The binder covers the edge of a β-sheet on the preprotein translocase subunit SecB from Cytophagales. This surface offers a long strand with backbone groups free to hydrogen bond, a short helix beside it near the C-terminus, and charged loops at one end. The starting design, a 74-residue minibinder, lays its first strand along that edge.

Target sequence: MNVIPDKIQIVDVELLEFSFNRVGETNSSIKQVPSLEIGMHHELSKEDRILKFVFDGKLELKNEAQDILCKCNFKCSFVLKVENLDDFKREDGETIKFDPIIGLTCTGITYSTLRGIVFSKLLGTPLEHYMLPVIDPKSLMR

Starting binder: DEELKKEVDEAAEEFKKEAEELEEEVKDKPDVVLYESRIIIQPTPDGILIIEFFMYLDDDGEADYSNFVFYQPR

Nothing here is measured: all structures and outcomes are computed predictions. Each candidate is built on the best design so far, called the reference, and compared with it.

## Candidate 1: mid-strand

For Ser37Met/Arg38Asn, the predicted verdict is a badly impaired binder, with no reliable placement on the target. In the reference, binder Ser37 hydrogen bonds to the backbone of target Leu140, and Arg38 forms salt bridges with target Glu37 and Asp56. Methionine lacks the hydroxyl and asparagine the charge, so either loss could be responsible.

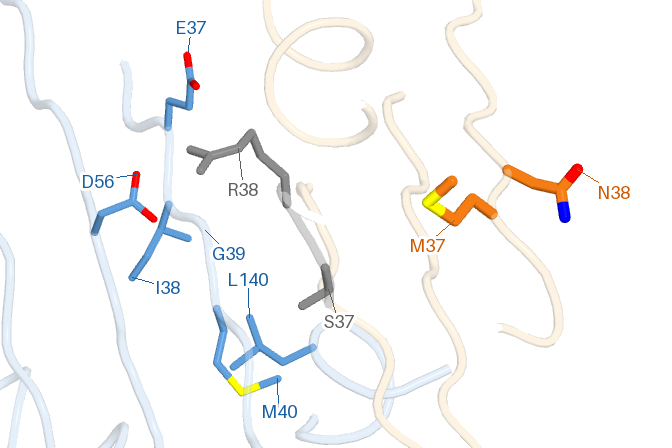
Ser37Met and Arg38Asn overlaid on the reference pose near target Glu37, Asp56 and Leu140, with old side chains gray, new ones orange and target residues blue. These views use one predicted model apiece and draw its polar contacts as dashes; the discussion ignores those that don't recur across predictions.

## Candidate 2: a proline and a phenylalanine

Pro43Thr/Phe54Glu is expected to bind far more weakly than the reference. Binder Pro43 normally rests against target Pro34 and Ser35, while Phe54 covers target Ser139 through Arg142. The variant has no dependable pose, but putting a charge where a broad nonpolar ring sat is a plausible cost.

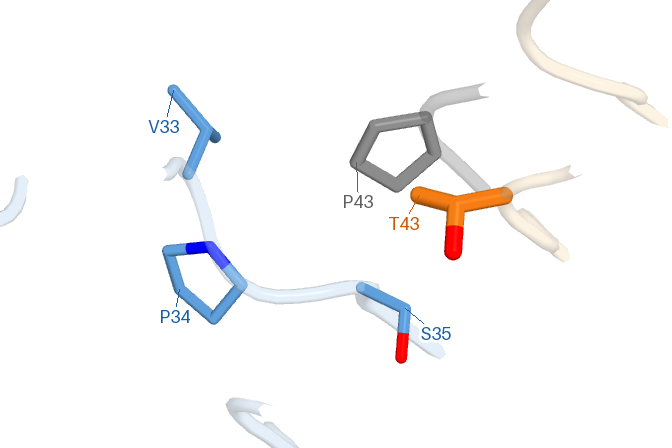
Pro43Thr overlaid on the reference pose beside target Val33, Pro34 and Ser35.

## Candidate 3: two acidic residues

With Asp31Pro/Glu36Lys, the modelled interaction is reinforced. Binder Asp31, in the loop before the first strand, sat close to target Glu47. Proline removes that likely repulsion, though it gives up a backbone hydrogen bond to target Lys46. Binder Lys36 leans on target His41 as the glutamate did, and Asp58 gains a salt bridge to target Lys97. Either replacement may be the useful one, and both carry forward.

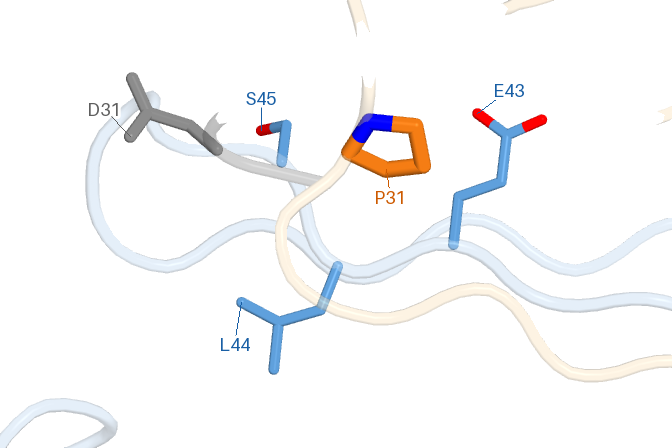
Asp31Pro near target Glu43, Leu44 and Ser45, with the old binder overlaid on the new pose.

## Candidate 4: a charge reversal

Asp59Lys brings no real predicted change from the reference. Binder Asp59 paired with target Lys46 in the starting design but has no steady partner now, and lysine finds none either, which may explain the indifference. The nearby bridge from binder Asp58 to target Lys97 disappears without evident cost. Aspartate stays.

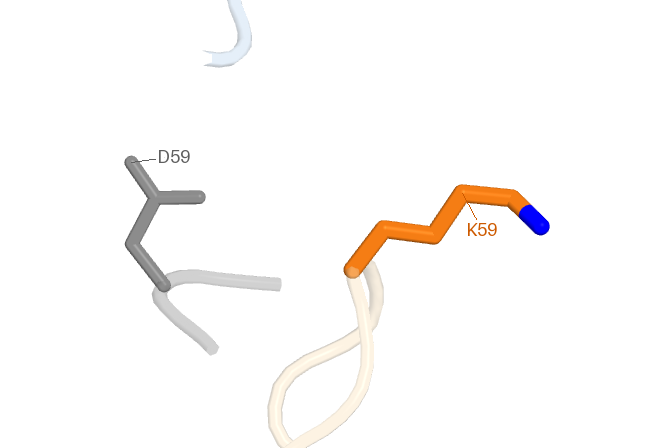
Asp59Lys, with the old binder overlaid on the new pose and no target residue near enough to draw.

## Candidate 5: neighbouring valines

The computed verdict on Val32Ile/Val33Ile is a roughly equivalent binder. The longer side chains reach further, Ile32 to target Ser45, Lys46 and Ile96, and Ile33 to target Leu44 and Phe98. The contacts do not explain why this extra packing earns nothing. Both valines remain.

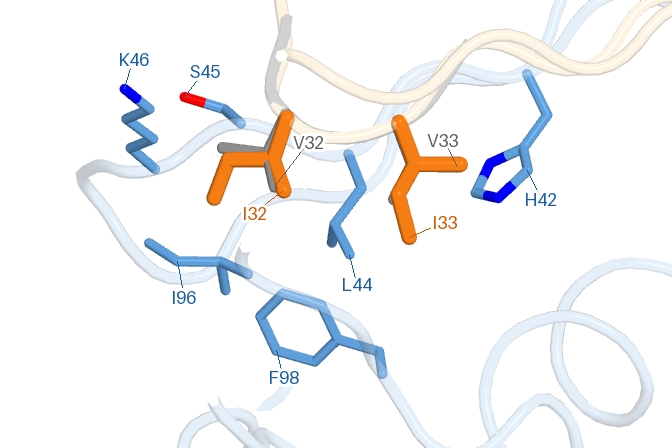
Val32Ile and Val33Ile among target Leu44, Ser45, Lys46, Ile96 and Phe98.

## Candidate 6: across two strands

Arg38Leu/Ile41His/Phe54Tyr/Asp58Glu is predicted to bind much more weakly than the reference, and its position on the target is uncertain. Leucine cannot reproduce the salt bridges of binder Arg38, and histidine brings polarity to where Ile41 met target Leu36. These look more disruptive than the two conservative replacements, although the effects cannot be separated.

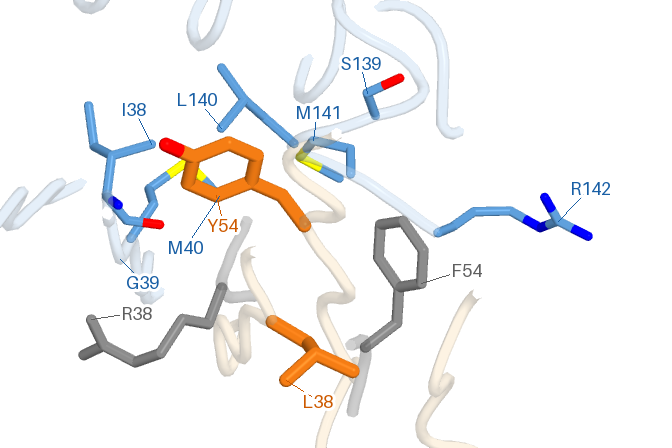
Arg38Leu and Phe54Tyr overlaid on the reference pose, with target Ile38 to Met40 and Ser139 to Arg142.

## Candidate 7: neighbouring isoleucines

Ile40Asp/Ile41Val severely undermines the modelled interaction, leaving no trustworthy pose. Binder Ile40 lies against target Glu37, so an aspartate there would probably be repelled. Valine at binder position 41 also offers target Leu36 less nonpolar surface.

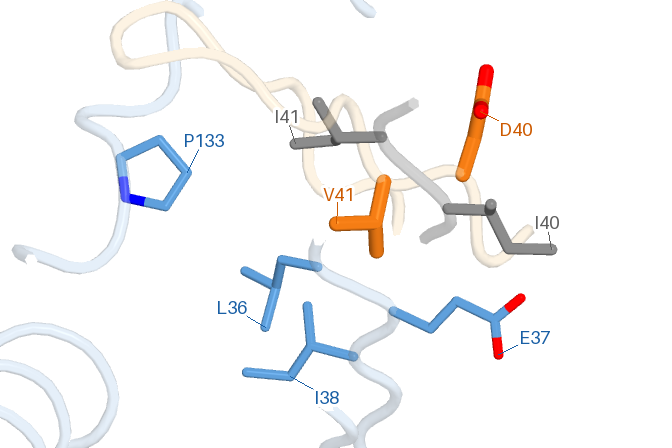
Ile40Asp and Ile41Val beside target Leu36, Glu37, Ile38 and Pro133.

## Candidate 8: helix and sheet

Leu22Gln/Ser37Thr/Ile41Glu/Glu52Arg is a large predicted step back from the reference. Binder Leu22 and Ile41, which met target His41 and Leu36 respectively, both turn polar. Threonine adds a methyl group near target Leu140, and arginine reverses a charge near target Ser139. Without a credible complex, any of these could be at fault.

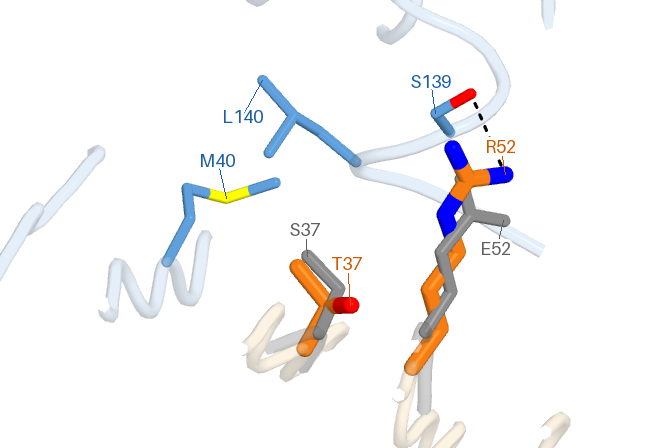
Ser37Thr and Glu52Arg near target Met40, Ser139 and Leu140.

## Candidate 9: aromatic rings

For Leu22Tyr/Pro30Gln/Tyr35Trp/Phe54Glu, the prediction is a greatly impaired binder that cannot be placed with confidence. Bulkier residues replace binder Leu22, next to target His41, and Tyr35, next to target His42 and Met141. Phe54Glu also appeared in candidate 2, which suggests the ring matters, though neither candidate isolates it.

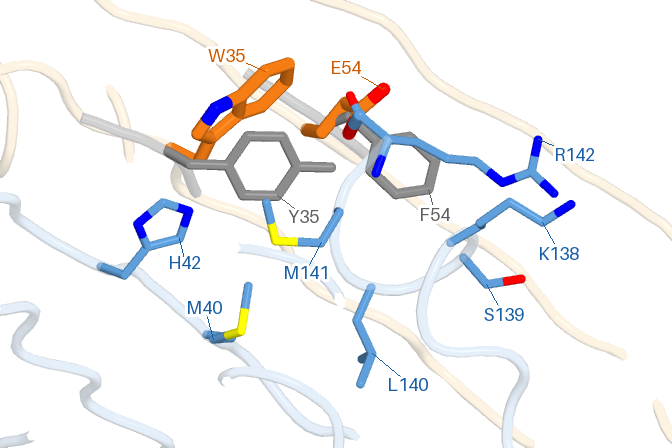
Tyr35Trp and Phe54Glu with target His42 and Lys138 to Arg142.

## Candidate 10: removing a side chain

Tyr35Gly is expected to bind more strongly than the reference. Glycine keeps the backbone hydrogen bond to target His42 while giving up the ring's contacts with target His42 and Met141. Binder Ile39 also loses touch with target Ile135, and Asp58 with target Lys97. Lost contacts do not explain a gain, though perhaps the strands settle together more easily without the ring. Gly35 joins the reference.

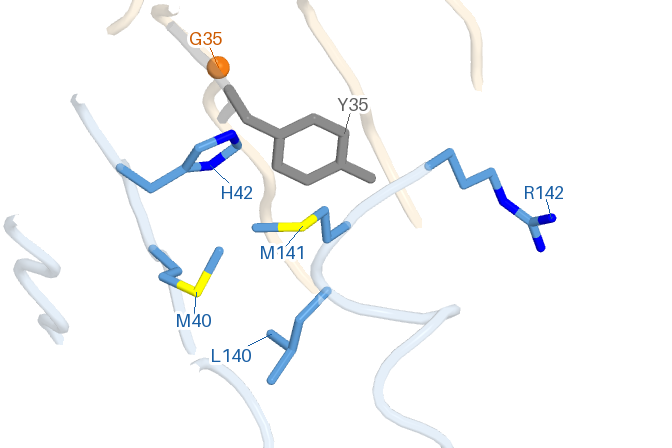
Tyr35Gly beside target Met40, His42 and Met141.

## Candidate 11: positions 26 and 39

With Val26His/Ile39Leu, the predicted interaction grows stronger. On the binder's helix, Val26 only grazed target Glu43, whereas histidine is long and polar enough to hydrogen bond to it. Binder Leu39 keeps the backbone bond to target Ile38 and the contacts with target Ser139 and Leu140, and its differently branched side chain also reaches target Ile135. Both changes plausibly help, and both are kept.

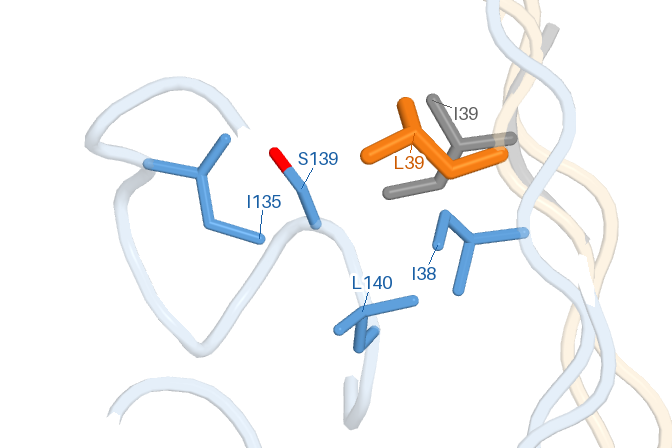
Ile39Leu among target Ile38, Ile135, Ser139 and Leu140.

## Candidate 12: a loop and two strands

Pro30Asp/Pro31Asn/Gln42Leu/Leu57Pro is a computed improvement on the reference. In the binder's loop, Asp30 forms a salt bridge with target Lys46, and Asn31 hydrogen bonds to target Glu43 and the Lys46 backbone. Proline side chains can do neither. Binder Leu42 and Pro57 only brush the target.

The strand pairing nearby also adjusts: binder Val33 loses its backbone bond to target Leu44, while Leu34 gains one to target His42. The loop seems the likeliest source of the benefit, but all four replacements arrive together and carry forward.

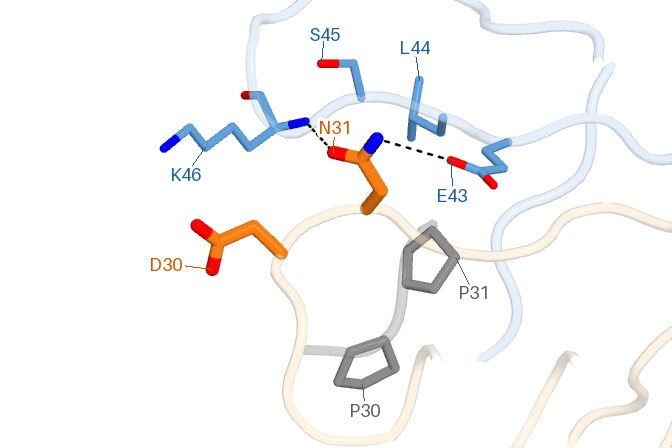
Pro30Asp and Pro31Asn alongside target Glu43 to Lys46.

## Candidate 13: lysines and tyrosines

The predicted verdict on Arg38Lys/Leu39Lys/Glu52Tyr/Phe70Tyr is a much poorer binder. Binder Lys38 still pairs with target Glu37 but misses Asp56. Lys39 holds its backbone bond yet loses leucine's contacts with target Ile135, Ser139 and Leu140. Binder Tyr52 gives up the hydrogen bond to target Ser139 and the salt bridge to Arg142, and Tyr70 makes no lasting contact. Backbone pairing is apparently not enough without suitable side chains.

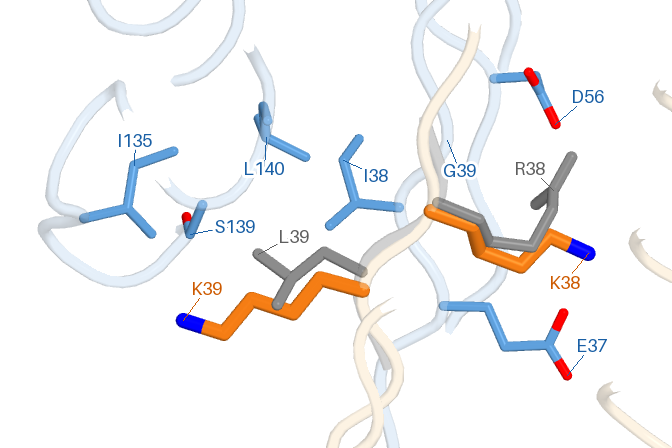
Arg38Lys and Leu39Lys with target Glu37, Asp56, Ile135 and Leu140.

## Candidate 14: around the interface

Leu22Arg/Leu39Phe/Asp59Leu/Phe68Asn is expected to bind far more weakly than the reference. Binder Arg22 trades contact with target His41 for a position near the like charge of target Lys75. Phe39 meets target Ile38 and Leu140 but no longer Ile135 or Ser139, and binder Ser37 loses its hold on Leu140, perhaps because the ring crowds that space. Binder Leu59 drops the hydrogen bonds to target Thr95, and Asn68 hardly reaches target Arg142.

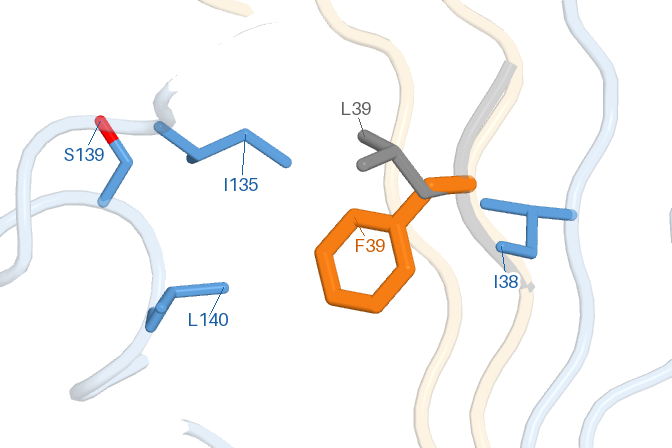
Leu39Phe among target Ile38, Ile135, Ser139 and Leu140.

## Candidate 15: position 36

Lys36Tyr leaves the modelled interaction about as strong as before. The ring keeps contact with target His41 and extends to Met40. Elsewhere, binder Glu18 approaches the like charge of target Glu37 and Asp59 loses a hydrogen bond to target Thr95, which may offset any gain. Lysine stays.

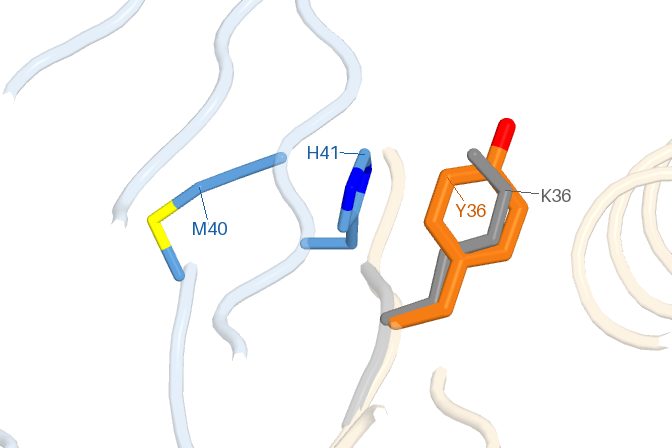
Lys36Tyr against target Met40 and His41.

## Candidate 16: position 33

Val33Leu comes out about level with the reference in the prediction. Binder Val33 only skims target His42 and Glu43, while leucine settles against target His41. As in candidate 5, extra nonpolar bulk here seems to add little, and valine is retained.

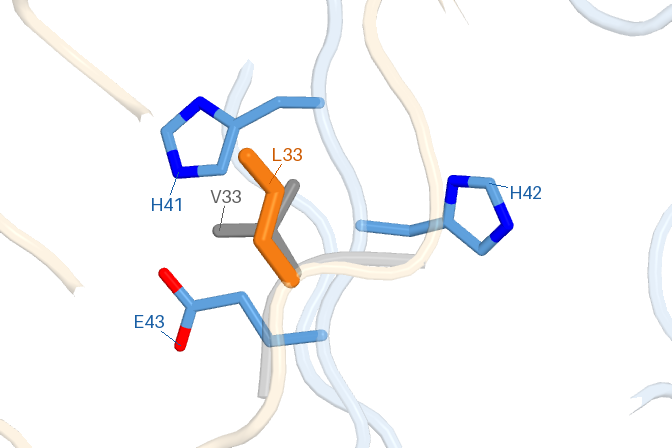
Val33Leu near target His41, His42 and Glu43.

## Candidate 17: positions 33 and 36 together

For Val33Leu/Lys36Tyr, the computed verdict is an essentially equivalent binder. Each side chain repeats what it did alone, Leu33 meeting target His41 and Tyr36 meeting target Met40 and His41. There is no sign of cooperation, and the reference stands.

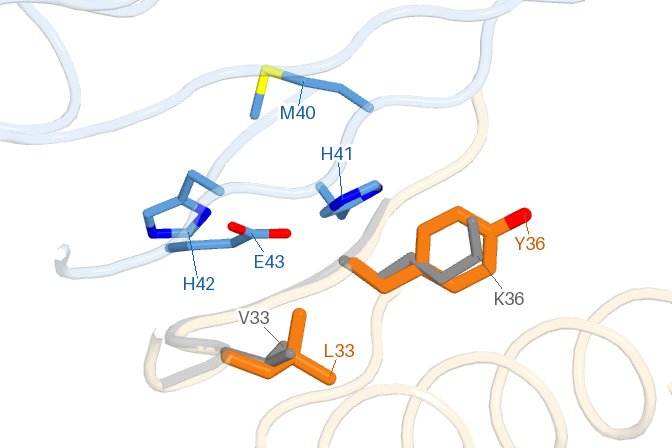
Val33Leu and Lys36Tyr along target Met40 to Glu43.

## What this target wants

The best design is candidate 12, predicted to be far better than the start. Its net replacements are Val26His/Pro30Asp/Asp31Asn/Tyr35Gly/Glu36Lys/Ile39Leu/Gln42Leu/Leu57Pro.

Final binder: DEELKKEVDEAAEEFKKEAEELEEEHKDKDNVVLGKSRLIILPTPDGILIIEFFMYPDDDGEADYSNFVFYQPR

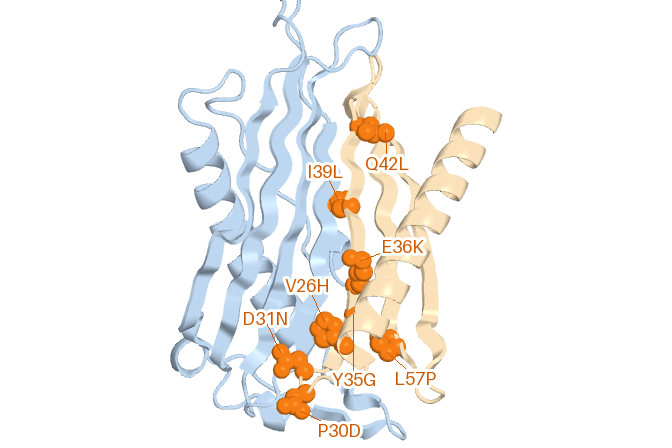
The whole final complex, with the target pale blue, the binder pale orange and side chains that differ from the start as orange spheres.

The predictions favor a binder strand, here positions 32 to 41, that pairs its backbone with target Leu36 through Leu44. Along it, they favor a small hydrogen bonding serine at 37 for the backbone of target Leu140, an arginine at 38 spanning target Glu37 and Asp56, and aliphatic residues at 39 to 41, with Leu39 fitted against target Ile135 and Leu140. Glycine is preferred to tyrosine at binder position 35, the only gain traced to a single replacement.

Around that strand, the favored design covers target Ser139 to Arg142 with an aromatic Phe54, supported by acidic Glu52 and aromatic Phe68. Polar His26, Asp30 and Asn31 on the binder meet target Glu43 and Lys46. These preferences are inferred from contacts and grouped replacements.

The predictions argue against charges at the binder's nonpolar positions 22, 39, 40, 41 and 54, and against giving up Arg38. Larger side chains at binder positions 32, 33 and 36 are tolerated, but their added contacts bring no clear predicted gain.